Target mRNA interferase, from Mycobacteriaceae: MGRTGLIWRGEVYHVDLGQPIGHEPAFRRPAVVVSVDILNNGPGGLVVVVPITTAGYGLRSHVELEPASSGLGHTSYARCDQLRVVSVERLSSRQGMISPEQMQAIDQALRFVLDL

Starting minibinder: SMRDILGFLAKVMSKPAPEDPKIADRVADAFSLVVEKGHHTLKELDEMFEAYKAGDFDRFERIAER

Backbone model:
Amino acid sequence: MGRTGLIWRGEVYHVDLGQPIGHEPAFRRPAVVVSVDILNNGPGGLVVVVPITTAGYGLRSHVELEPASSGLGHTSYARCDQLRVVSVERLSSRQGMISPEQMQAIDQALRFVLDL
Amino acid sequence: SMRDILGFLAKVMSKPAPEDPKIADRVADAFSLVVEKGHHTLKELDEMFEAYKAGDFDRFERIAER
């Protein structure tokens, strides 16, 4: 069953990022949507996401997320250097919406990673 | 350049998605590969866009894999 609602920049979803090994269940991990809303909800069916991990390395490309913002219940990090394009069909449960301050930090990290 | 790749992505994302979810996944995977590799020329990206519009997803993927 695919998604039926709108997708907004800054929302955190669990995303199915492929099957790592044959007998294991599909690996899902949280990710924050970073593409613009007109594309997120347009006809293309794709979004750009930044995966979220629990490991912090202090890198300029990694942005710390507050638990209440991300909806994940623990401190986590958006790894902007690992941005990916995924089909909207890979987005599953919505976990939350990061704060405007965190989105601004992600914007700055993406500009660094993409040389913008 | 990465800017060219992002521009190409925006162009494809502005067009209708493939109706078949398996094809949509193949397209997304090809995009991720282009972003990861980072070396596709504007000519190759233009060829990918034409393949997308034509529904020629095998060609789309072949170019992405270069």

All structures and changes in binding described here were predicted by computer, not measured in the lab.

## Candidate 1: position 32

With serine 32 to asparagine, predicted target affinity was far higher than for the starting design. Ser32, in binder helix 2, hydrogen-bonded to the backbone of target Val85. Asparagine kept that bond and also packed against target Arg84 and Val85, so the longer amide probably fitted this strand more closely. This candidate became the incumbent.

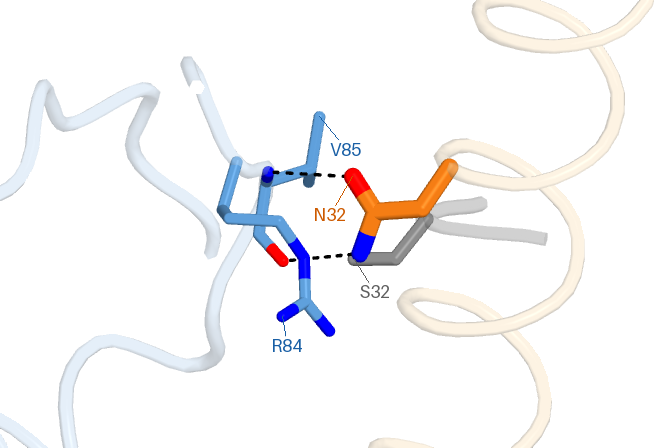
Serine 32 to asparagine beside target Arg84 and Val85, with the old side chain gray, the new one orange and target residues blue. Dashes in these pictures mark polar contacts in a single prediction; the text follows the consensus of the predictions, so the two can differ.

## Candidate 2: position 15

I'd call lysine 15 to histidine a predicted winner for binding the target. In the binder's loop, Lys15 made a backbone-to-backbone hydrogen bond with target Gly44, whereas histidine only grazed target Pro43 and Gly44. These contacts did not explain the gain. The swap was carried forward.

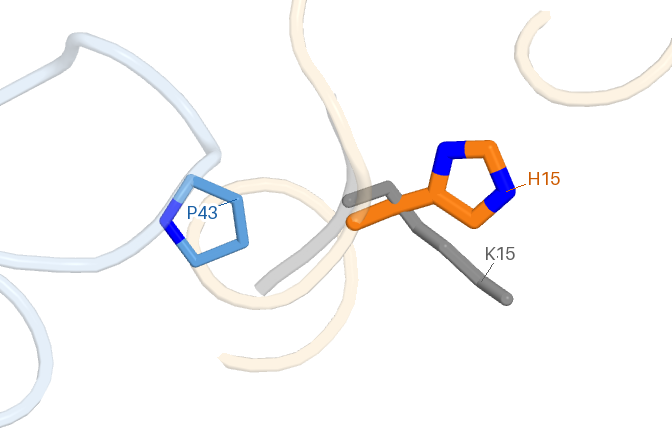
Lysine 15 to histidine, with target Pro43.

## Candidate 3: position 22

Modelling of lysine 22 to glutamate placed it level with the incumbent. Neither side chain at this position in binder helix 2 held a steady contact with the target, which may be why reversing the charge mattered so little. Lys22 stayed.

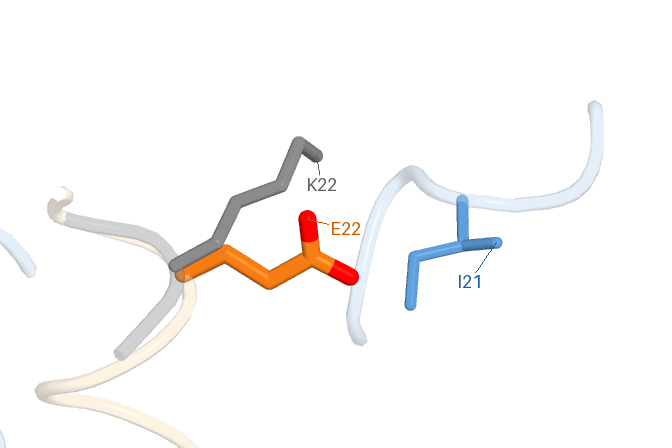
Lysine 22 to glutamate, with target Ile21.

## Candidate 4: position 9

Our model suggested that leucine 9 to phenylalanine hindered recognition of the target. Both residues packed against target Val85 from binder helix 1, so the larger ring found no new partner. It may have suited the available space less well, though the contacts alone did not show why. Leu9 was retained.

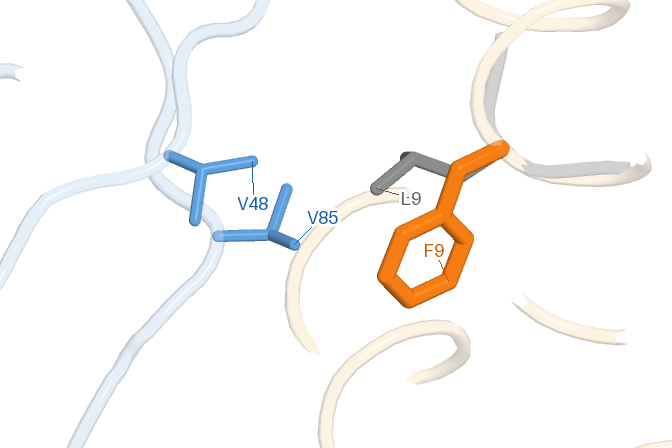
Leucine 9 to phenylalanine, with target Val48 and Val85.

## Candidate 5: position 17

The alanine 17 to tyrosine variant had far lower predicted affinity than the incumbent. Ala17, in the binder's loop, formed a backbone-to-backbone hydrogen bond with target Pro43 and lay against Gly44. Tyrosine reduced both to glancing contacts, probably because its bulk kept the two loops from settling together.

New packing appeared elsewhere, with binder Met13, Pro16 and Pro21 meeting target Val47, Pro43 and Glu89 respectively, but it did not make up the loss. The swap was dropped.

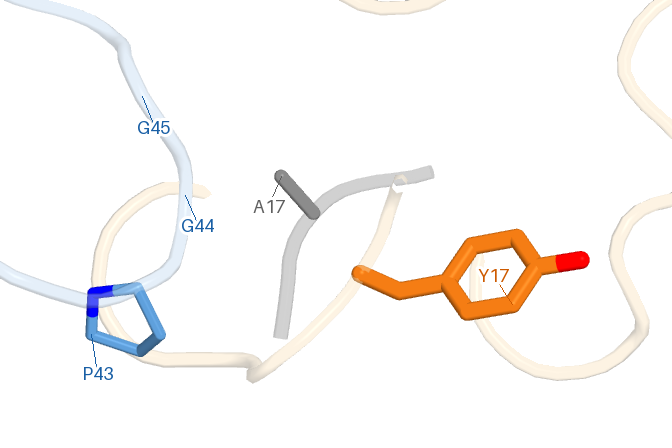
Alanine 17 to tyrosine, with target Pro43, Gly44 and Gly45.

## Candidate 6: position 13

I'd call methionine 13 to glutamine a loser for predicted binding. Met13, in binder helix 1, packed against target Leu39 and Leu46 and shared a backbone hydrogen bond with Gly44. Glutamine kept all of this and added a hydrogen bond to the backbone of target Leu46. One extra bond may not have repaid the cost of placing a polar amide against two leucines. Met13 stayed.

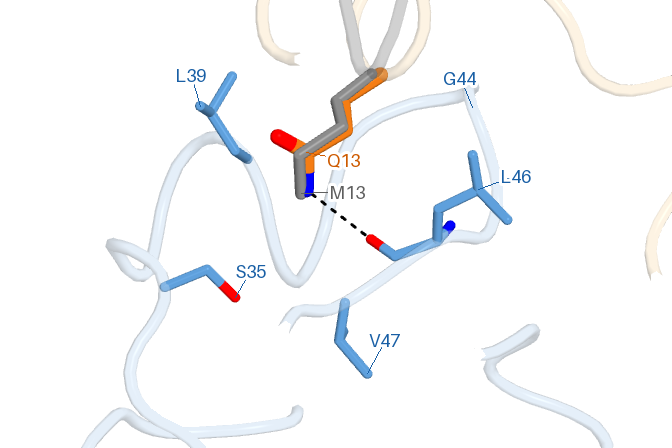
Methionine 13 to glutamine, with target Ser35, Leu39, Gly44, Leu46 and Val47.

## Candidate 7: position 16

The prediction for proline 16 to tyrosine placed it below the incumbent. Pro16, in the binder's loop, only brushed target Pro43. Tyrosine packed against that residue, and binder Met13 gained contact with target Val47. Since added contact did not account for a decline, proline's value may have lain in restraining the loop's shape. It was kept.

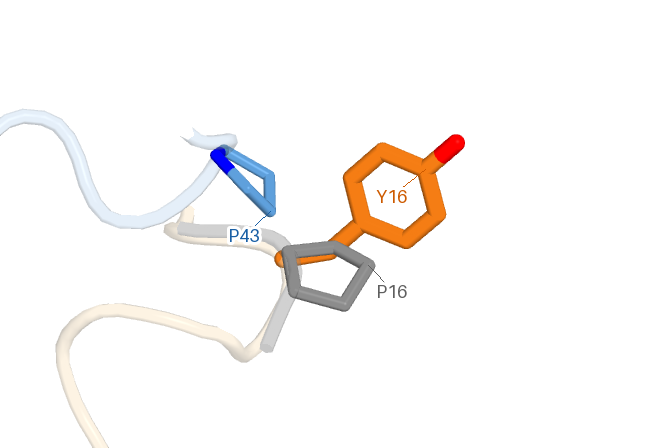
Proline 16 to tyrosine, with target Pro43.

## Candidate 8: position 17

Our model suggested that alanine 17 to valine weakened recognition of the target. Like tyrosine, valine cost the binder's loop its backbone bond to target Pro43 and its close fit against Gly44, though the penalty was smaller. Even a modest branched side chain seemed too much for this position, and Ala17 remained.

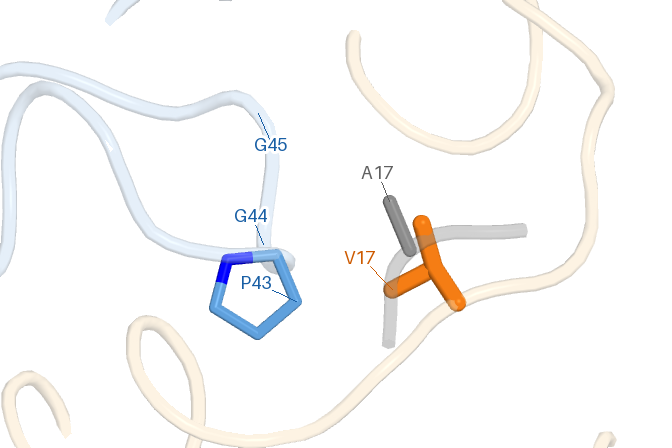
Alanine 17 to valine, with target Pro43, Gly44 and Gly45.

## Candidate 9: position 24

For alanine 24 to leucine, computed target affinity was higher than the incumbent's. From binder helix 2, alanine scarcely reached target Leu46 and Ser87. Leucine packed against both and against target Gly45, apparently filling space that a methyl group had left open. This candidate became the incumbent.

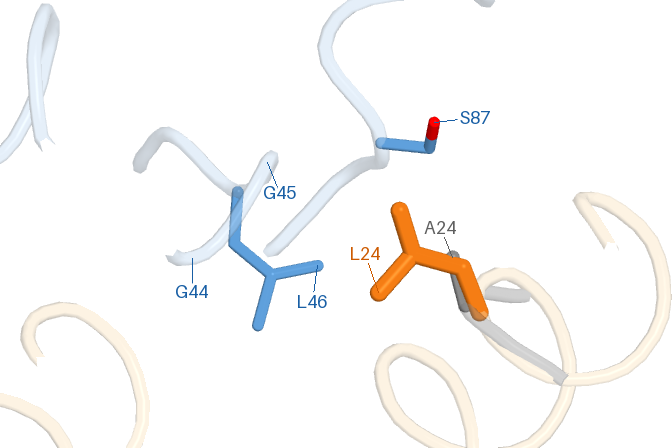
Alanine 24 to leucine, with target Gly44, Gly45, Leu46 and Ser87.

## Candidate 10: position 35

I'd call valine 35 to methionine neutral for predicted binding. Val35, in binder helix 2, had no lasting contact with the target. The longer methionine just reached target Val85, probably burying too little surface to matter. The incumbent stood.

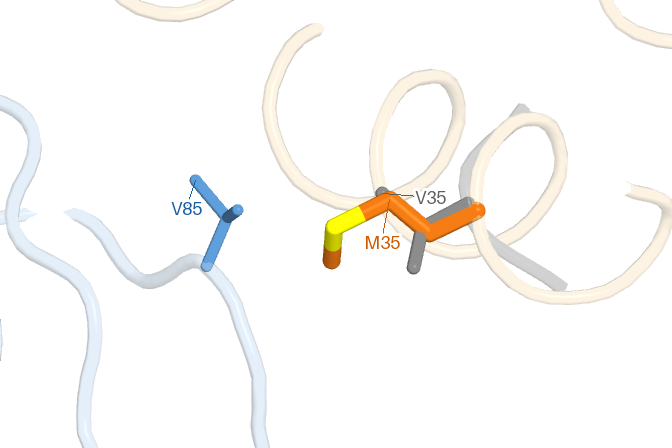
Valine 35 to methionine, with target Val85.

## Candidate 11: position 31

Modelling of phenylalanine 31 to isoleucine placed it above the incumbent. Phe31, in binder helix 2, packed against target Leu46 and Val85, while isoleucine touched them only lightly. Elsewhere, binder Met13 gained packing with target Val47, and binder Ala28 lost it with target Val86.

Removing the ring may have let neighbouring residues seat better, but the contacts gave no clear explanation, as the Val47 contact had also appeared in losing candidates. The swap was carried forward.

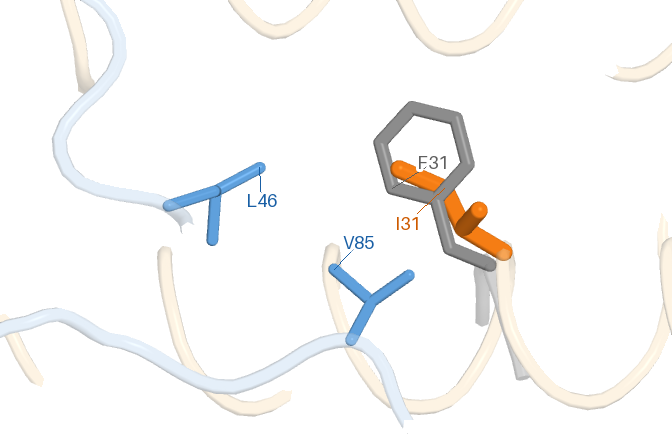
Phenylalanine 31 to isoleucine, with target Leu46 and Val85.

## Candidate 12: position 43

Our model suggested that lysine 43 to glutamate had little effect on recognition of the target. This position in binder helix 3 made no steady target contact with either residue, so its charge presumably had little to act on. The binder kept Lys43.

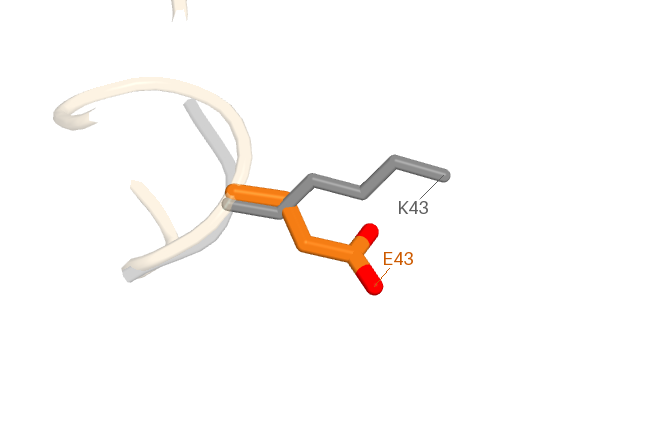
Lysine 43 to glutamate, with no target residue near enough to be drawn.

## Candidate 13: position 25

The aspartate 25 to serine variant had predicted affinity similar to the incumbent's. Asp25, in binder helix 2, formed a salt bridge with target Arg90, and serine replaced it with a hydrogen bond to the same residue. A neutral polar partner therefore seemed to serve about as well as a negative charge. Asp25 stayed.

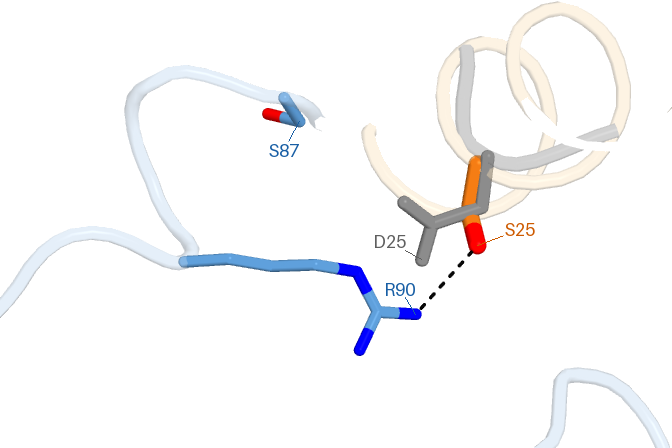
Aspartate 25 to serine, with target Ser87 and Arg90.

## Candidate 14: position 3

I'd call arginine 3 to leucine a draw for predicted binding. Both residues rested against target Leu116 from binder helix 1. The hydrocarbon stretch of arginine probably supplied much the same nonpolar contact as leucine, with its charge contributing little. The swap was not adopted.

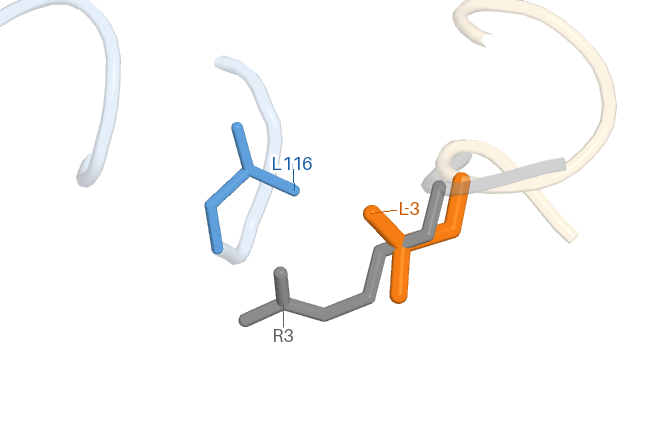
Arginine 3 to leucine, with target Leu116.

## Candidate 15: position 9

The prediction for leucine 9 to methionine put it level with the incumbent. Methionine preserved the packing of binder helix 1 against target Val85, and binder Pro16 gained packing with target Pro43. A flexible nonpolar chain may have adapted to this site more easily than phenylalanine's rigid ring. Leu9 remained.

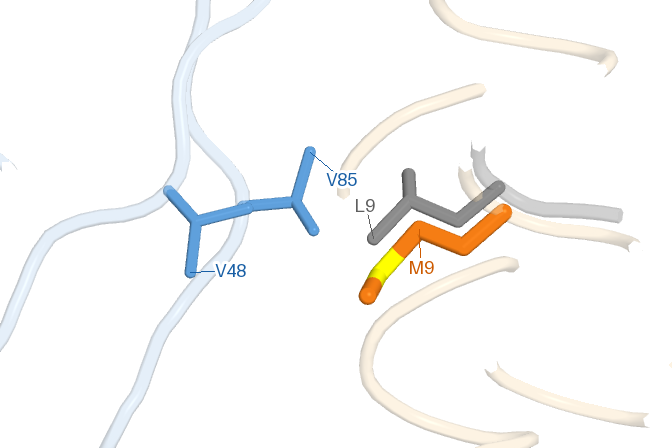
Leucine 9 to methionine, with target Val48 and Val85.

## Candidate 16: position 31

Our model suggested that isoleucine 31 to valine left recognition of the target about the same. In binder helix 2, isoleucine skimmed target Leu46 and Val85, and the shorter valine skimmed only Val85. The faint contact with Leu46 thus appeared dispensable. Ile31 was retained.

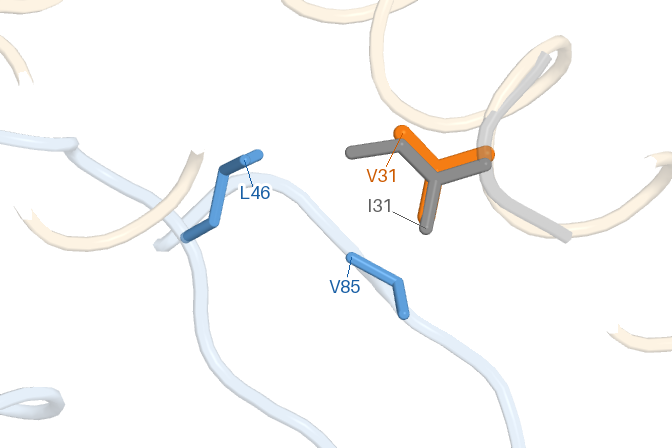
Isoleucine 31 to valine, with target Leu46 and Val85.

## Candidate 17: position 13

With methionine 13 to arginine, computed target affinity was similar to the incumbent's. From binder helix 1, arginine kept the packing against target Leu39 and Leu46 and the backbone bond with Gly44, but lost the Val47 contact. It added hydrogen bonds to target Ser35 and Asn40 and to the backbones of Leu39 and Leu46.

Its long stem and wider bonding network may have offset the cost of a polar group here, where glutamine had fallen short. Met13 stayed.

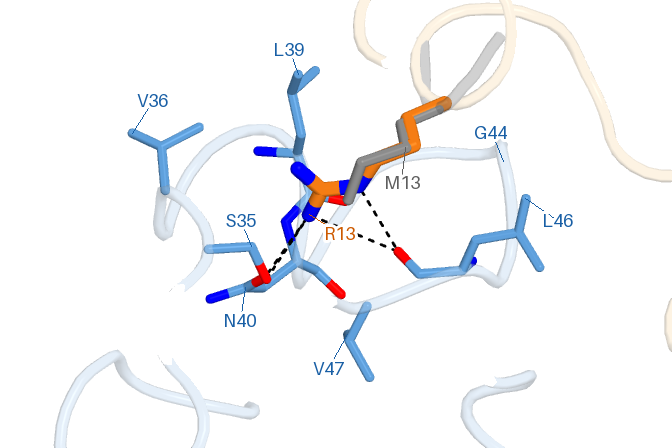
Methionine 13 to arginine, with target Ser35, Val36, Leu39, Asn40, Gly44, Leu46 and Val47.

## The overall best and what the target wants

Candidate 11 was the best design, with predicted binding far better than the start's and a confidently modelled interface. It carried serine 32 to asparagine, lysine 15 to histidine, alanine 24 to leucine and phenylalanine 31 to isoleucine.

Final minibinder: SMRDILGFLAKVMSHPAPEDPKILDRVADAINLVVEKGHHTLKELDEMFEAYKAGDFDRFERIAER

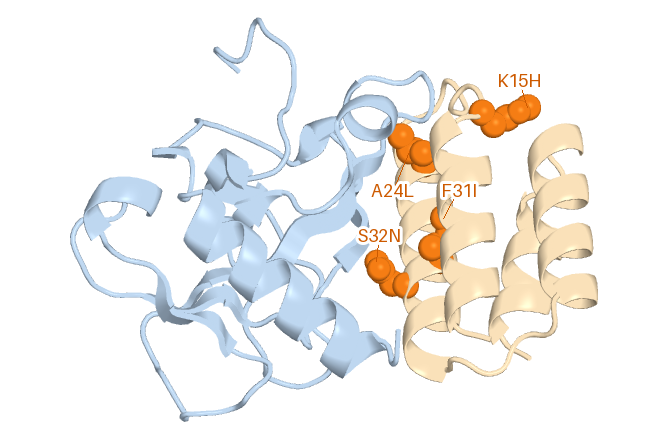
The whole final complex, with the target pale blue, the binder pale orange and side chains that differ from the start as orange spheres.

The predictions favored a binder that covered the target's strands around Leu46 and Val85 with mostly nonpolar side chains while hydrogen-bonding to exposed backbone. Binder Asn32 both packed and bonded at target Val85, and gave the one large gain. Binder position 24 did better with leucine's reach, position 9 with leucine or methionine, and position 31 with a branched aliphatic residue. At binder position 13, against target Leu39 and Leu46, the long chains of methionine and arginine did comparably well.

Against the target's Pro43 and Gly44, the predictions favored a binder loop with a small alanine at 17, proline at 16 and, for unclear reasons, histidine at 15. Binder position 25 could meet target Arg90 with aspartate or serine, and position 3 could meet target Leu116 with arginine or leucine. Binder Met2, Leu6 and Ala28 packed against target Leu114, Leu116 and Val85 respectively, but were never varied, so their preferences remained open.

The predictions argued against enlarging binder position 17, against glutamine at 13, and against the aromatic residues seen at 9, 16 and 31. Charge reversals at binder positions 22 and 43 offered no advantage. Extra contacts alone were a poor guide, since several candidates gained them and still lost predicted affinity.